# Mutating a minibinder against the arsenical resistance operon repressor

Our target was the arsenical resistance operon repressor from Actinomycetes: MSEDVTIATRQRRTKAPGDADCGTDPLCCVPLGDAGFTEADAERVANVLKAMGDPARVRVLALIRGALSGEVCVGELVEPLGLSQPTVSHHLRVMTEAGLLRRERRGSWAWYSINADRLAEIRTLLA

We started from this 68-residue minibinder: SDEFSVEDLDFMGPGEYYMFVKNSVGDEKYAEYFDEIIERLRRIAASDSEDAEEAAEVLARVEAVLAQ

The two are predicted to dock like this:
């Protein structure tokens, strides 16, 4: 049996802030409550989004996501991106310092993987 | 802003320095960094870092590449 409220429940609001009894006044706006998203959360998410705001860095994400092991070294990115190794290394630093990638050094090479927790935060905010 | 700079060298280890030099020999855009890389490798090799032995080996390889 379908509920009477299966249609969208978010209606256009008409009330102004400051009226304590807003349930009966169509001109009342109620201030938004705390959504649990702090200024620090906003800064962390913004830093990740800034690091993603470059076509080469988006391509880096796609290549890492497509890798069989879920991680890459800098040398594996050079040919597919068509960029010099110094340029790829720069992008990897920017993405790692922003928290978008994780870096783990194993012997002579650093290995990069996607920081899934940071991407999950972005999905939750935008979904 | 979004270009390779000396700050990127701070992020790199000795193996990455070797690959940088090897793949950038003859490219004047990046040749300006070779002396800085050599100085960094010398400092690491002289340190108590766990990377010291690798840095000394890499330094020798970098010098060999640049001598060609």
């Amino acid at each position: 049996m379908s509920e009477d409220v299966t249609i969208a429940t978010r209606q256009r609001r008409t009330k102004a802030p400051g009226d304590a009894d807003c349930g009966t006044d169509p001109l009342c706006c109620v201030p938004l409550g705390d959504a649990g998203f702090t200024e620090a959360d906003a800064e962390r998410v913004a830093n990740v989004l800034k690091a993603m705001g470059d076509p080469a860095r988006v391509r880096v994400l796609a290549l890492i996501r497509g890798a069989l092991s879920g991680e890459v070294c800098v040398g594996e990115l050079v040919e597919p991106l068509g960029l010099s190794q110094p340029t790829v290394s720069h992008h990897l630093r920017v993405m790692t310092e922003a928290g978008l990638l994780r870096r783990e050094r194993r012997g002579s090479w650093a290995w990069y993987s996607i920081n899934a927790d940071r991407l999950a935060e972005i999905r939750t905010l935008l979904a | 802003s979004d270009e390779f700079s000396v700050e990127d060298l701070d992020f790199m280890g000795p193996g990455e320095y070797y690959m940088f030099v090897k793949n950038s020999v003859g490219d004047e855009k990046y040749a300006e960094y070779f002396d800085e890389i050599i100085e960094r490798l010398r400092r690491i090799a002289a340190s108590d870092s766990e990377d010291a032995e690798e840095a000394a080996e890499v330094l020798a390889r970098v010098e060999a590449v640049l001598a060609q």

The structures and binding effects here were all computed, so experiments might tell a different story.

## M12Y/G15E/M19L/N23D

With M12Y/G15E/M19L/N23D, the binder was expected to bind more tightly than the start. In a binder loop, M12 had lacked a steady partner, whereas Y12 packed against the target's Q85 and S89 and hydrogen-bonded to both. On the binder's second helix, E15 rested against target S108 and W109, and L19 kept methionine's contact with W109 while adding Q85.

Those gains apparently outweighed two lost links: position 23's hydrogen bond to target Q85, and binder E7's salt bridge to target R93. No single mutation could take the credit. All four went into the baseline, the best design so far, on which we built next.

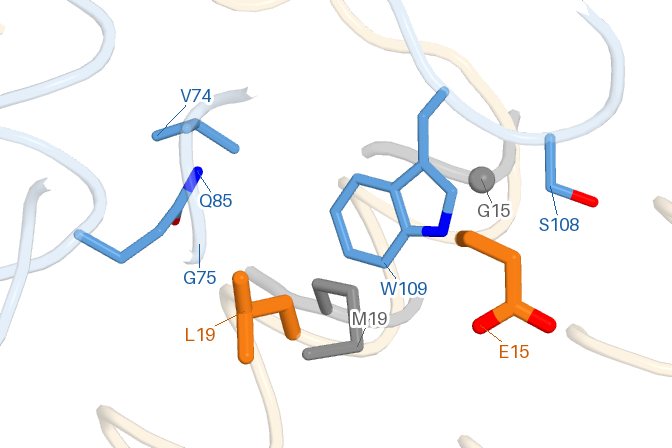
Here are M19L and G15E near target Q85, S108 and W109, with old side chains gray, new ones orange and target residues blue. Throughout, dashed lines are the polar contacts of just the one model drawn; a bond that most other predictions lack is treated as absent in the text.

## F11R/E15L

For F11R/E15L, we expected far weaker binding than the baseline's. The binder's loop residue F11 had lain against target R93, T96, E97 and R103. The mutant could not be placed reliably, but an arginine between two target arginines plausibly met repulsion. We kept the baseline.

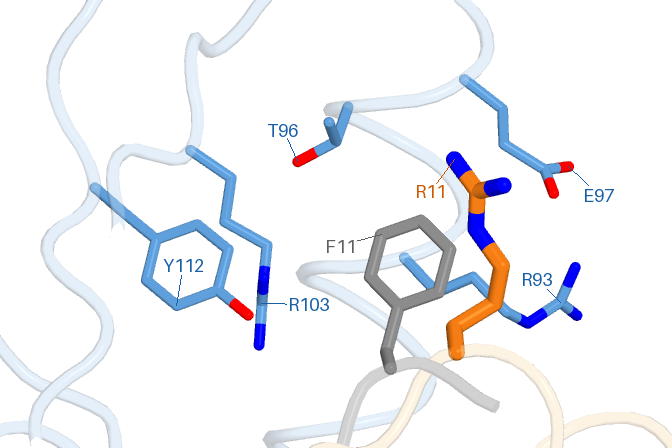
This is F11R among target R93, T96, E97 and R103.

## D2K/F4Y/F11Y/Y30I

The prediction put D2K/F4Y/F11Y/Y30I far below the baseline. Binder D2 had formed a salt bridge with target R57, which lysine could not preserve, and isoleucine lacked the hydroxyl of Y30, which had hydrogen-bonded to target S84 and T87. Without a trustworthy structure, both remained only suspects.

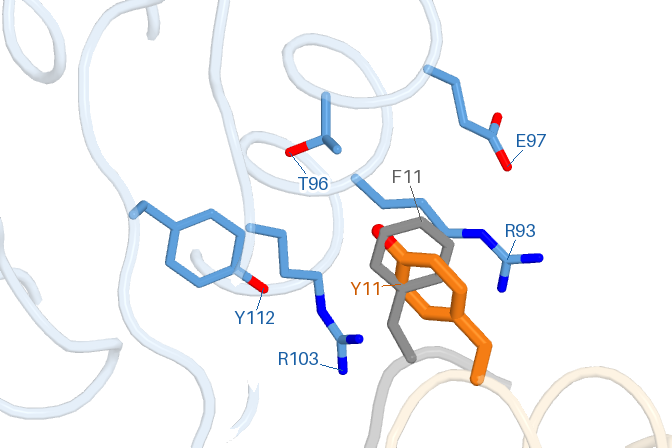
Here F11Y sits beside target R93, E97 and R103.

## D2N/F11R

With D2N/F11R, the binder was predicted to hold far less tightly. Its position was uncertain, but it had lost an acid facing target R57 and gained a positive charge where F11 had met target R93 and R103. Both changes seemed ill suited to an arginine-rich surface.

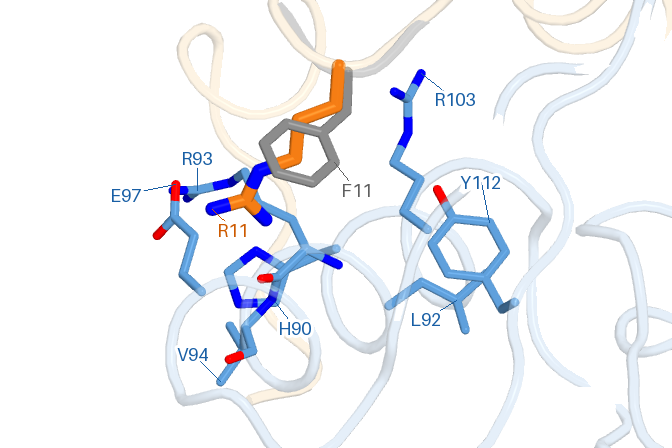
F11R is overlaid on the baseline's pose, near target R93, E97 and R103.

## E3G/F20T

For E3G/F20T, we expected binding to fall far short of the baseline's. Binder E3 had only grazed target H90, while F20 had packed against target P86. No dependable arrangement emerged. Aromatic rings pair well with proline, so losing one may have hurt, though glycine could also have loosened the binder's opening loop.

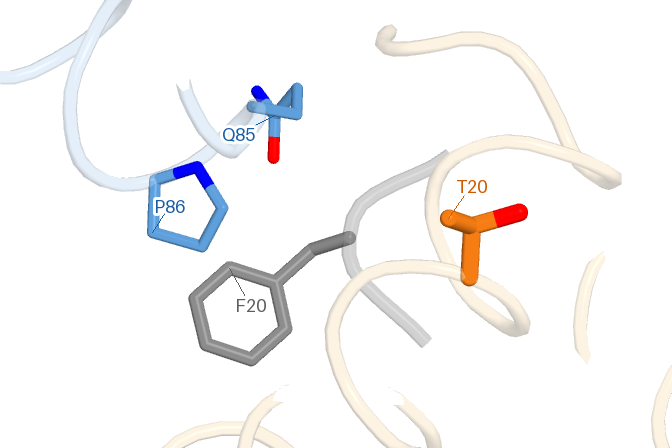
F20T appears on the baseline's pose, beside target Q85 and P86.

## D8S/E15L/E16D/F20S

Modelling placed D8S/E15L/E16D/F20S far beneath the baseline. On the binder's first helix, D8 had made a hydrogen bond to target H90 and a salt bridge to R93. The new contacts were unresolved, but the serines supplied neither D8's charge nor F20's ring, which could explain the drop.

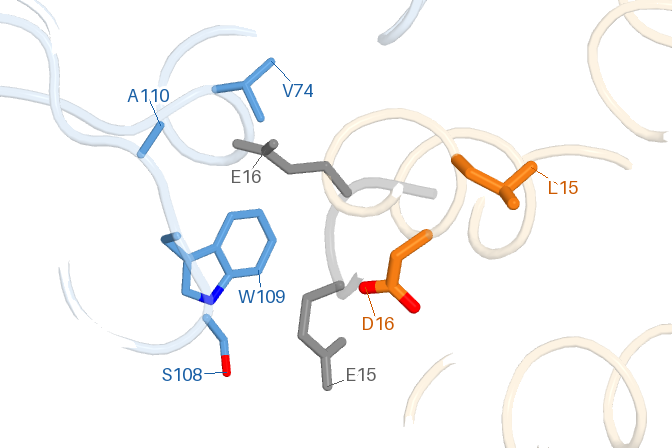
E16D and E15L are laid onto the baseline's pose, by target V74, S108, W109 and A110.

## I37V/E54D

With I37V/E54D, the binder was expected to bind more tightly than the baseline. Position 37, on its third helix, had no lasting target contact before or after. On the fourth, the shorter D54 kept a hydrogen bond to target S108 but gave up the salt bridge to R105.

Elsewhere, binder P14 settled against target S108, binder E15 gained a backbone hydrogen bond to that serine, and binder D23 bonded to the backbone of target Q85. Binder Y30 lost both hydrogen bonds. Perhaps the second helix sat better, though the contacts did not settle why. We carried both mutations forward.

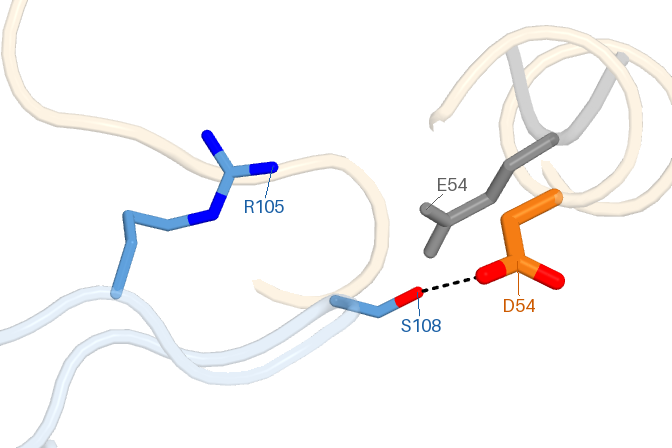
Here is E54D beside target R105 and S108.

## S1G/F11D/P14V/E57A

For S1G/F11D/P14V/E57A, predicted binding was far weaker than the new baseline's. Binder S1 and E57 had made little or no target contact, so suspicion fell on losing F11's ring or P14's rigidity beside target S108. There was no reliable structure to check.

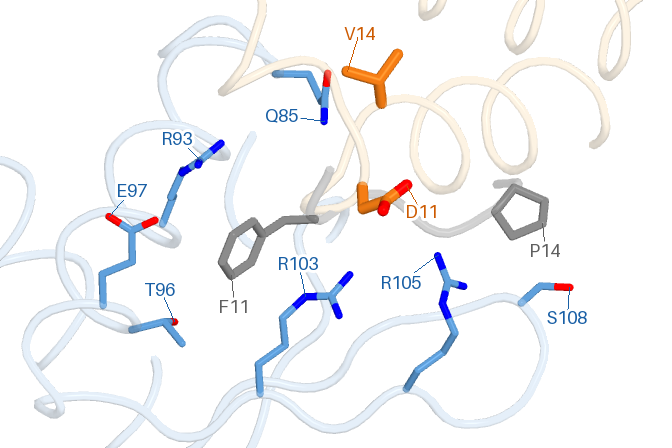
F11D and P14V are shown with target R93, R103, R105 and S108.

## S1G/F11D/E16D/Y30I

The calculation left S1G/F11D/E16D/Y30I far below the baseline. Binder D11 gained a salt bridge to target R103 but lost the ring's packing against R93, T96 and E97. Binder D16 lost the hydrogen bond to target A110's backbone, while I30 still met target P86 and G1 had little to lose. One new salt bridge apparently could not cover the losses.

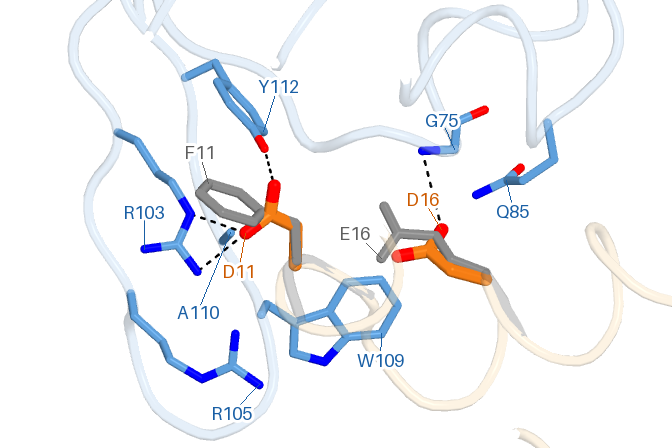
F11D and E16D appear near target R103, W109 and A110, with the old binder laid onto the new pose.

## S1T/E7M/D8P/E15Q

With S1T/E7M/D8P/E15Q, we expected a far looser hold on the target. In this baseline, binder E7 and D8 both formed salt bridges with target R93. The mutant lost both: M7 lay against target P86, and P8 only brushed the surface, perhaps also distorting its helix. Binder Q15 kept its packing but lost the backbone bond to target S108, and binder Y12 and D23 lost hydrogen bonds too.

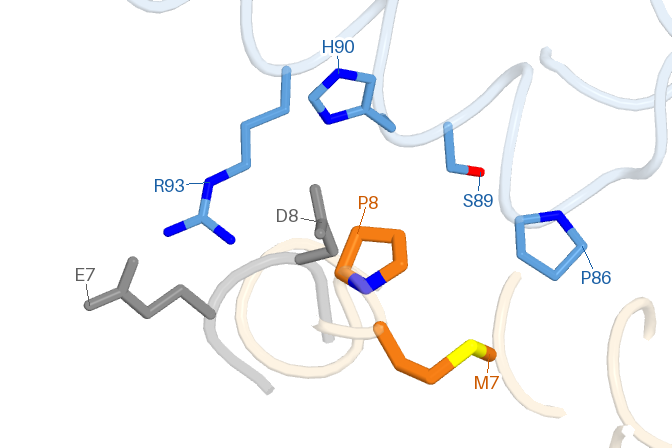
Here are D8P and E7M with target P86, S89, H90 and R93.

## F11D/P14V

For F11D/P14V alone, we expected much weaker binding than the baseline's. Binder V14 still touched target S108 and added a backbone hydrogen bond, whereas D11 retained only its backbone bond to target R103. That suggested the missing ring was the larger problem, although binder Y12 and D23 also lost hydrogen bonding.

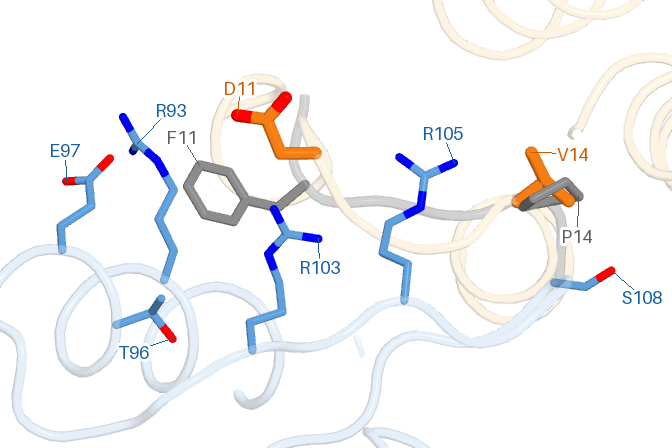
This view shows F11D and P14V with target R93, E97, R103 and S108.

## E7P/E16N

The prediction ranked E7P/E16N far under the baseline. Proline removed binder E7's charge near target R93 and may have strained the first helix. Asparagine replaced binder E16, which had touched target V74 and W109 and bonded to A110's backbone. The mutant's placement was unclear, and we could not divide the blame.

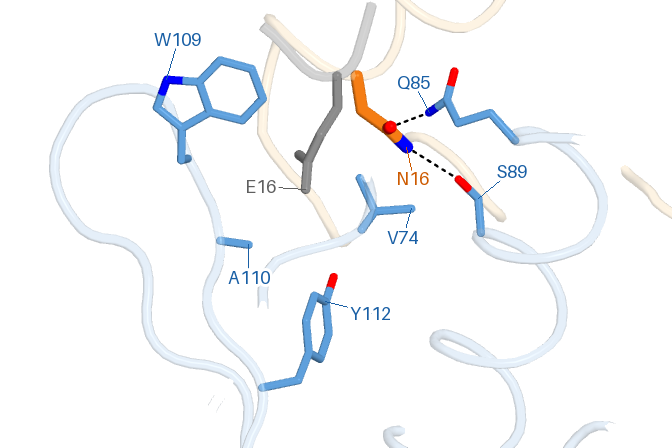
E16N is drawn beside target V74, W109 and A110.

## F4M/E7R/D8Y/E15A

With F4M/E7R/D8Y/E15A, the binder was expected to bind far less tightly. Both acids facing target R93 were gone, one replaced by a positive charge, as was binder F4's ring against target P86. Charge mismatch seemed likely, although no convincing complex emerged.

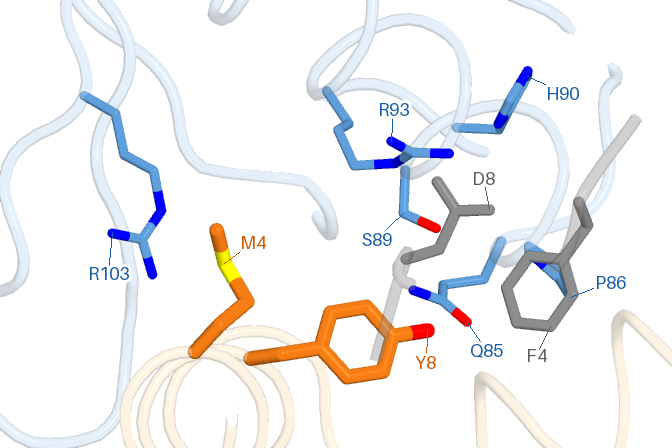
D8Y and F4M are overlaid on the baseline's pose, near target P86, H90 and R93.

## E7S/P14Q/L19I/Y30Q

For E7S/P14Q/L19I/Y30Q, computed binding was far weaker than the baseline's. The replaced residues had met, in order, target R93, S108, Q85 with W109, and P86. Disturbing so much of the interface may have been too costly, but the new contacts could not be established.

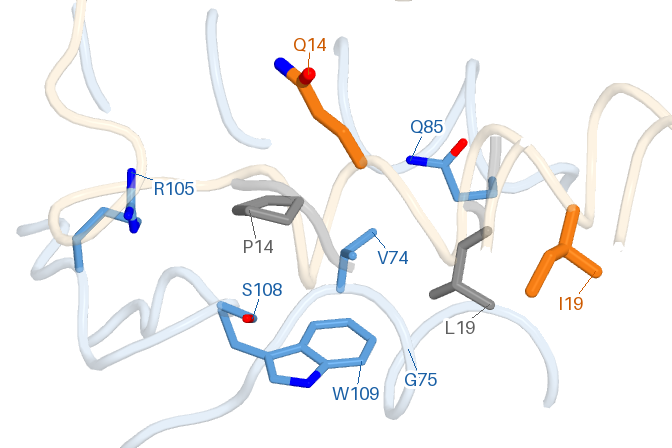
L19I and P14Q appear on the baseline's pose, by target Q85, S108 and W109.

## E15G/E16D

Modelling placed E15G/E16D above the baseline. Binder position 15 returned to glycine, giving up packing against target S108 and W109 but keeping the backbone bond to S108. The shorter D16 let go of target V74 while holding W109 and A110's backbone. Binder F20 traded a backbone bond to target Q85 for packing against it.

The contacts did not clearly explain the gain. Still, E15's side chain appeared dispensable, and E16D, seen earlier in two losing mutants, was acceptable in this company. We kept both mutations.

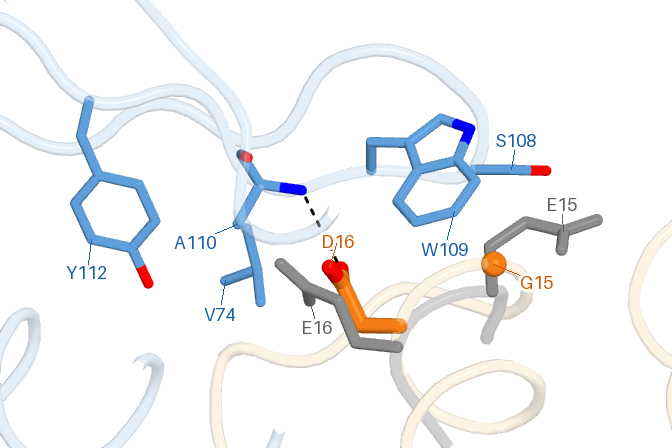
Here are E16D and E15G beside target V74, S108, W109 and A110.

## E3P/D8N/F11M/F20A

With E3P/D8N/F11M/F20A, the binder was predicted to bind far less tightly than that baseline. It lacked D8's charge for target R93, F11's ring for target R103, and F20's ring for target Q85 and P86. Its bound arrangement was uncertain, and any of these losses, or the new proline, could have mattered.

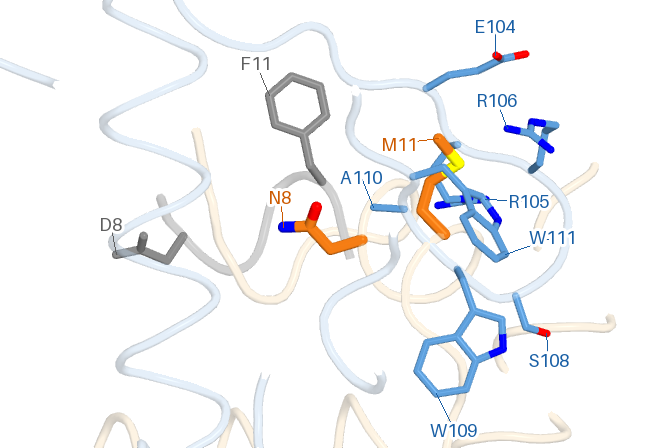
F11M and D8N are laid onto the baseline's pose, with target R105, S108 and W109 drawn.

## What this target wanted from a binder

The best design overall carried M12Y/E16D/M19L/N23D/I37V/E54D and was predicted to bind far better than the start: SDEFSVEDLDFYGPGDYYLFVKDSVGDEKYAEYFDEVIERLRRIAASDSEDAEDAAEVLARVEAVLAQ

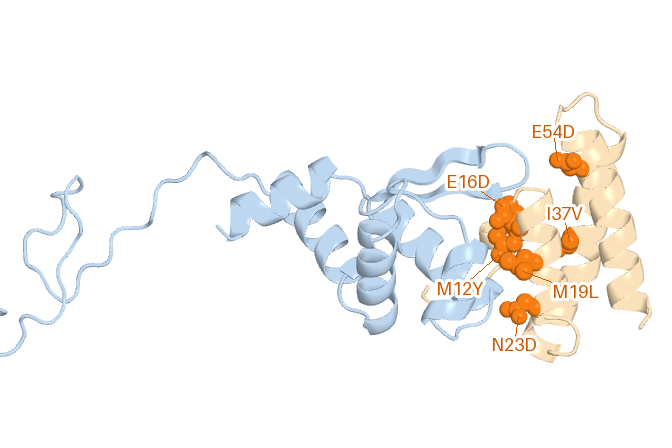
This is the whole final complex, with the target pale blue, the binder pale orange and side chains that differ from the start as orange spheres.

The predictions favored acids facing the target's arginines: binder D2 at R57, D8 at R93 and neighboring H90, and D51 at R105. They favored keeping the binder's aromatic rings, with F4, F20 and Y30 around target P86 and F11 against target R103. Binder Y12 offered both packing and hydrogen bonds to target Q85 and S89.

Along the second helix, they favored compact side chains: binder P14 and G15 at target S108, and D16 at target W109 and A110. Nonpolar L19 spanned target W109 and Q85, while the binder's short acids D23 and D54 hydrogen-bonded to target Q85 and S108, respectively.

They disfavored mutants that replaced binder F11 or F20, stripped the acids from positions 2, 7 or 8, put proline in the first helix, or brought positive charge toward the target's arginines. Because every mutant combined several mutations, each of these preferences remained an inference.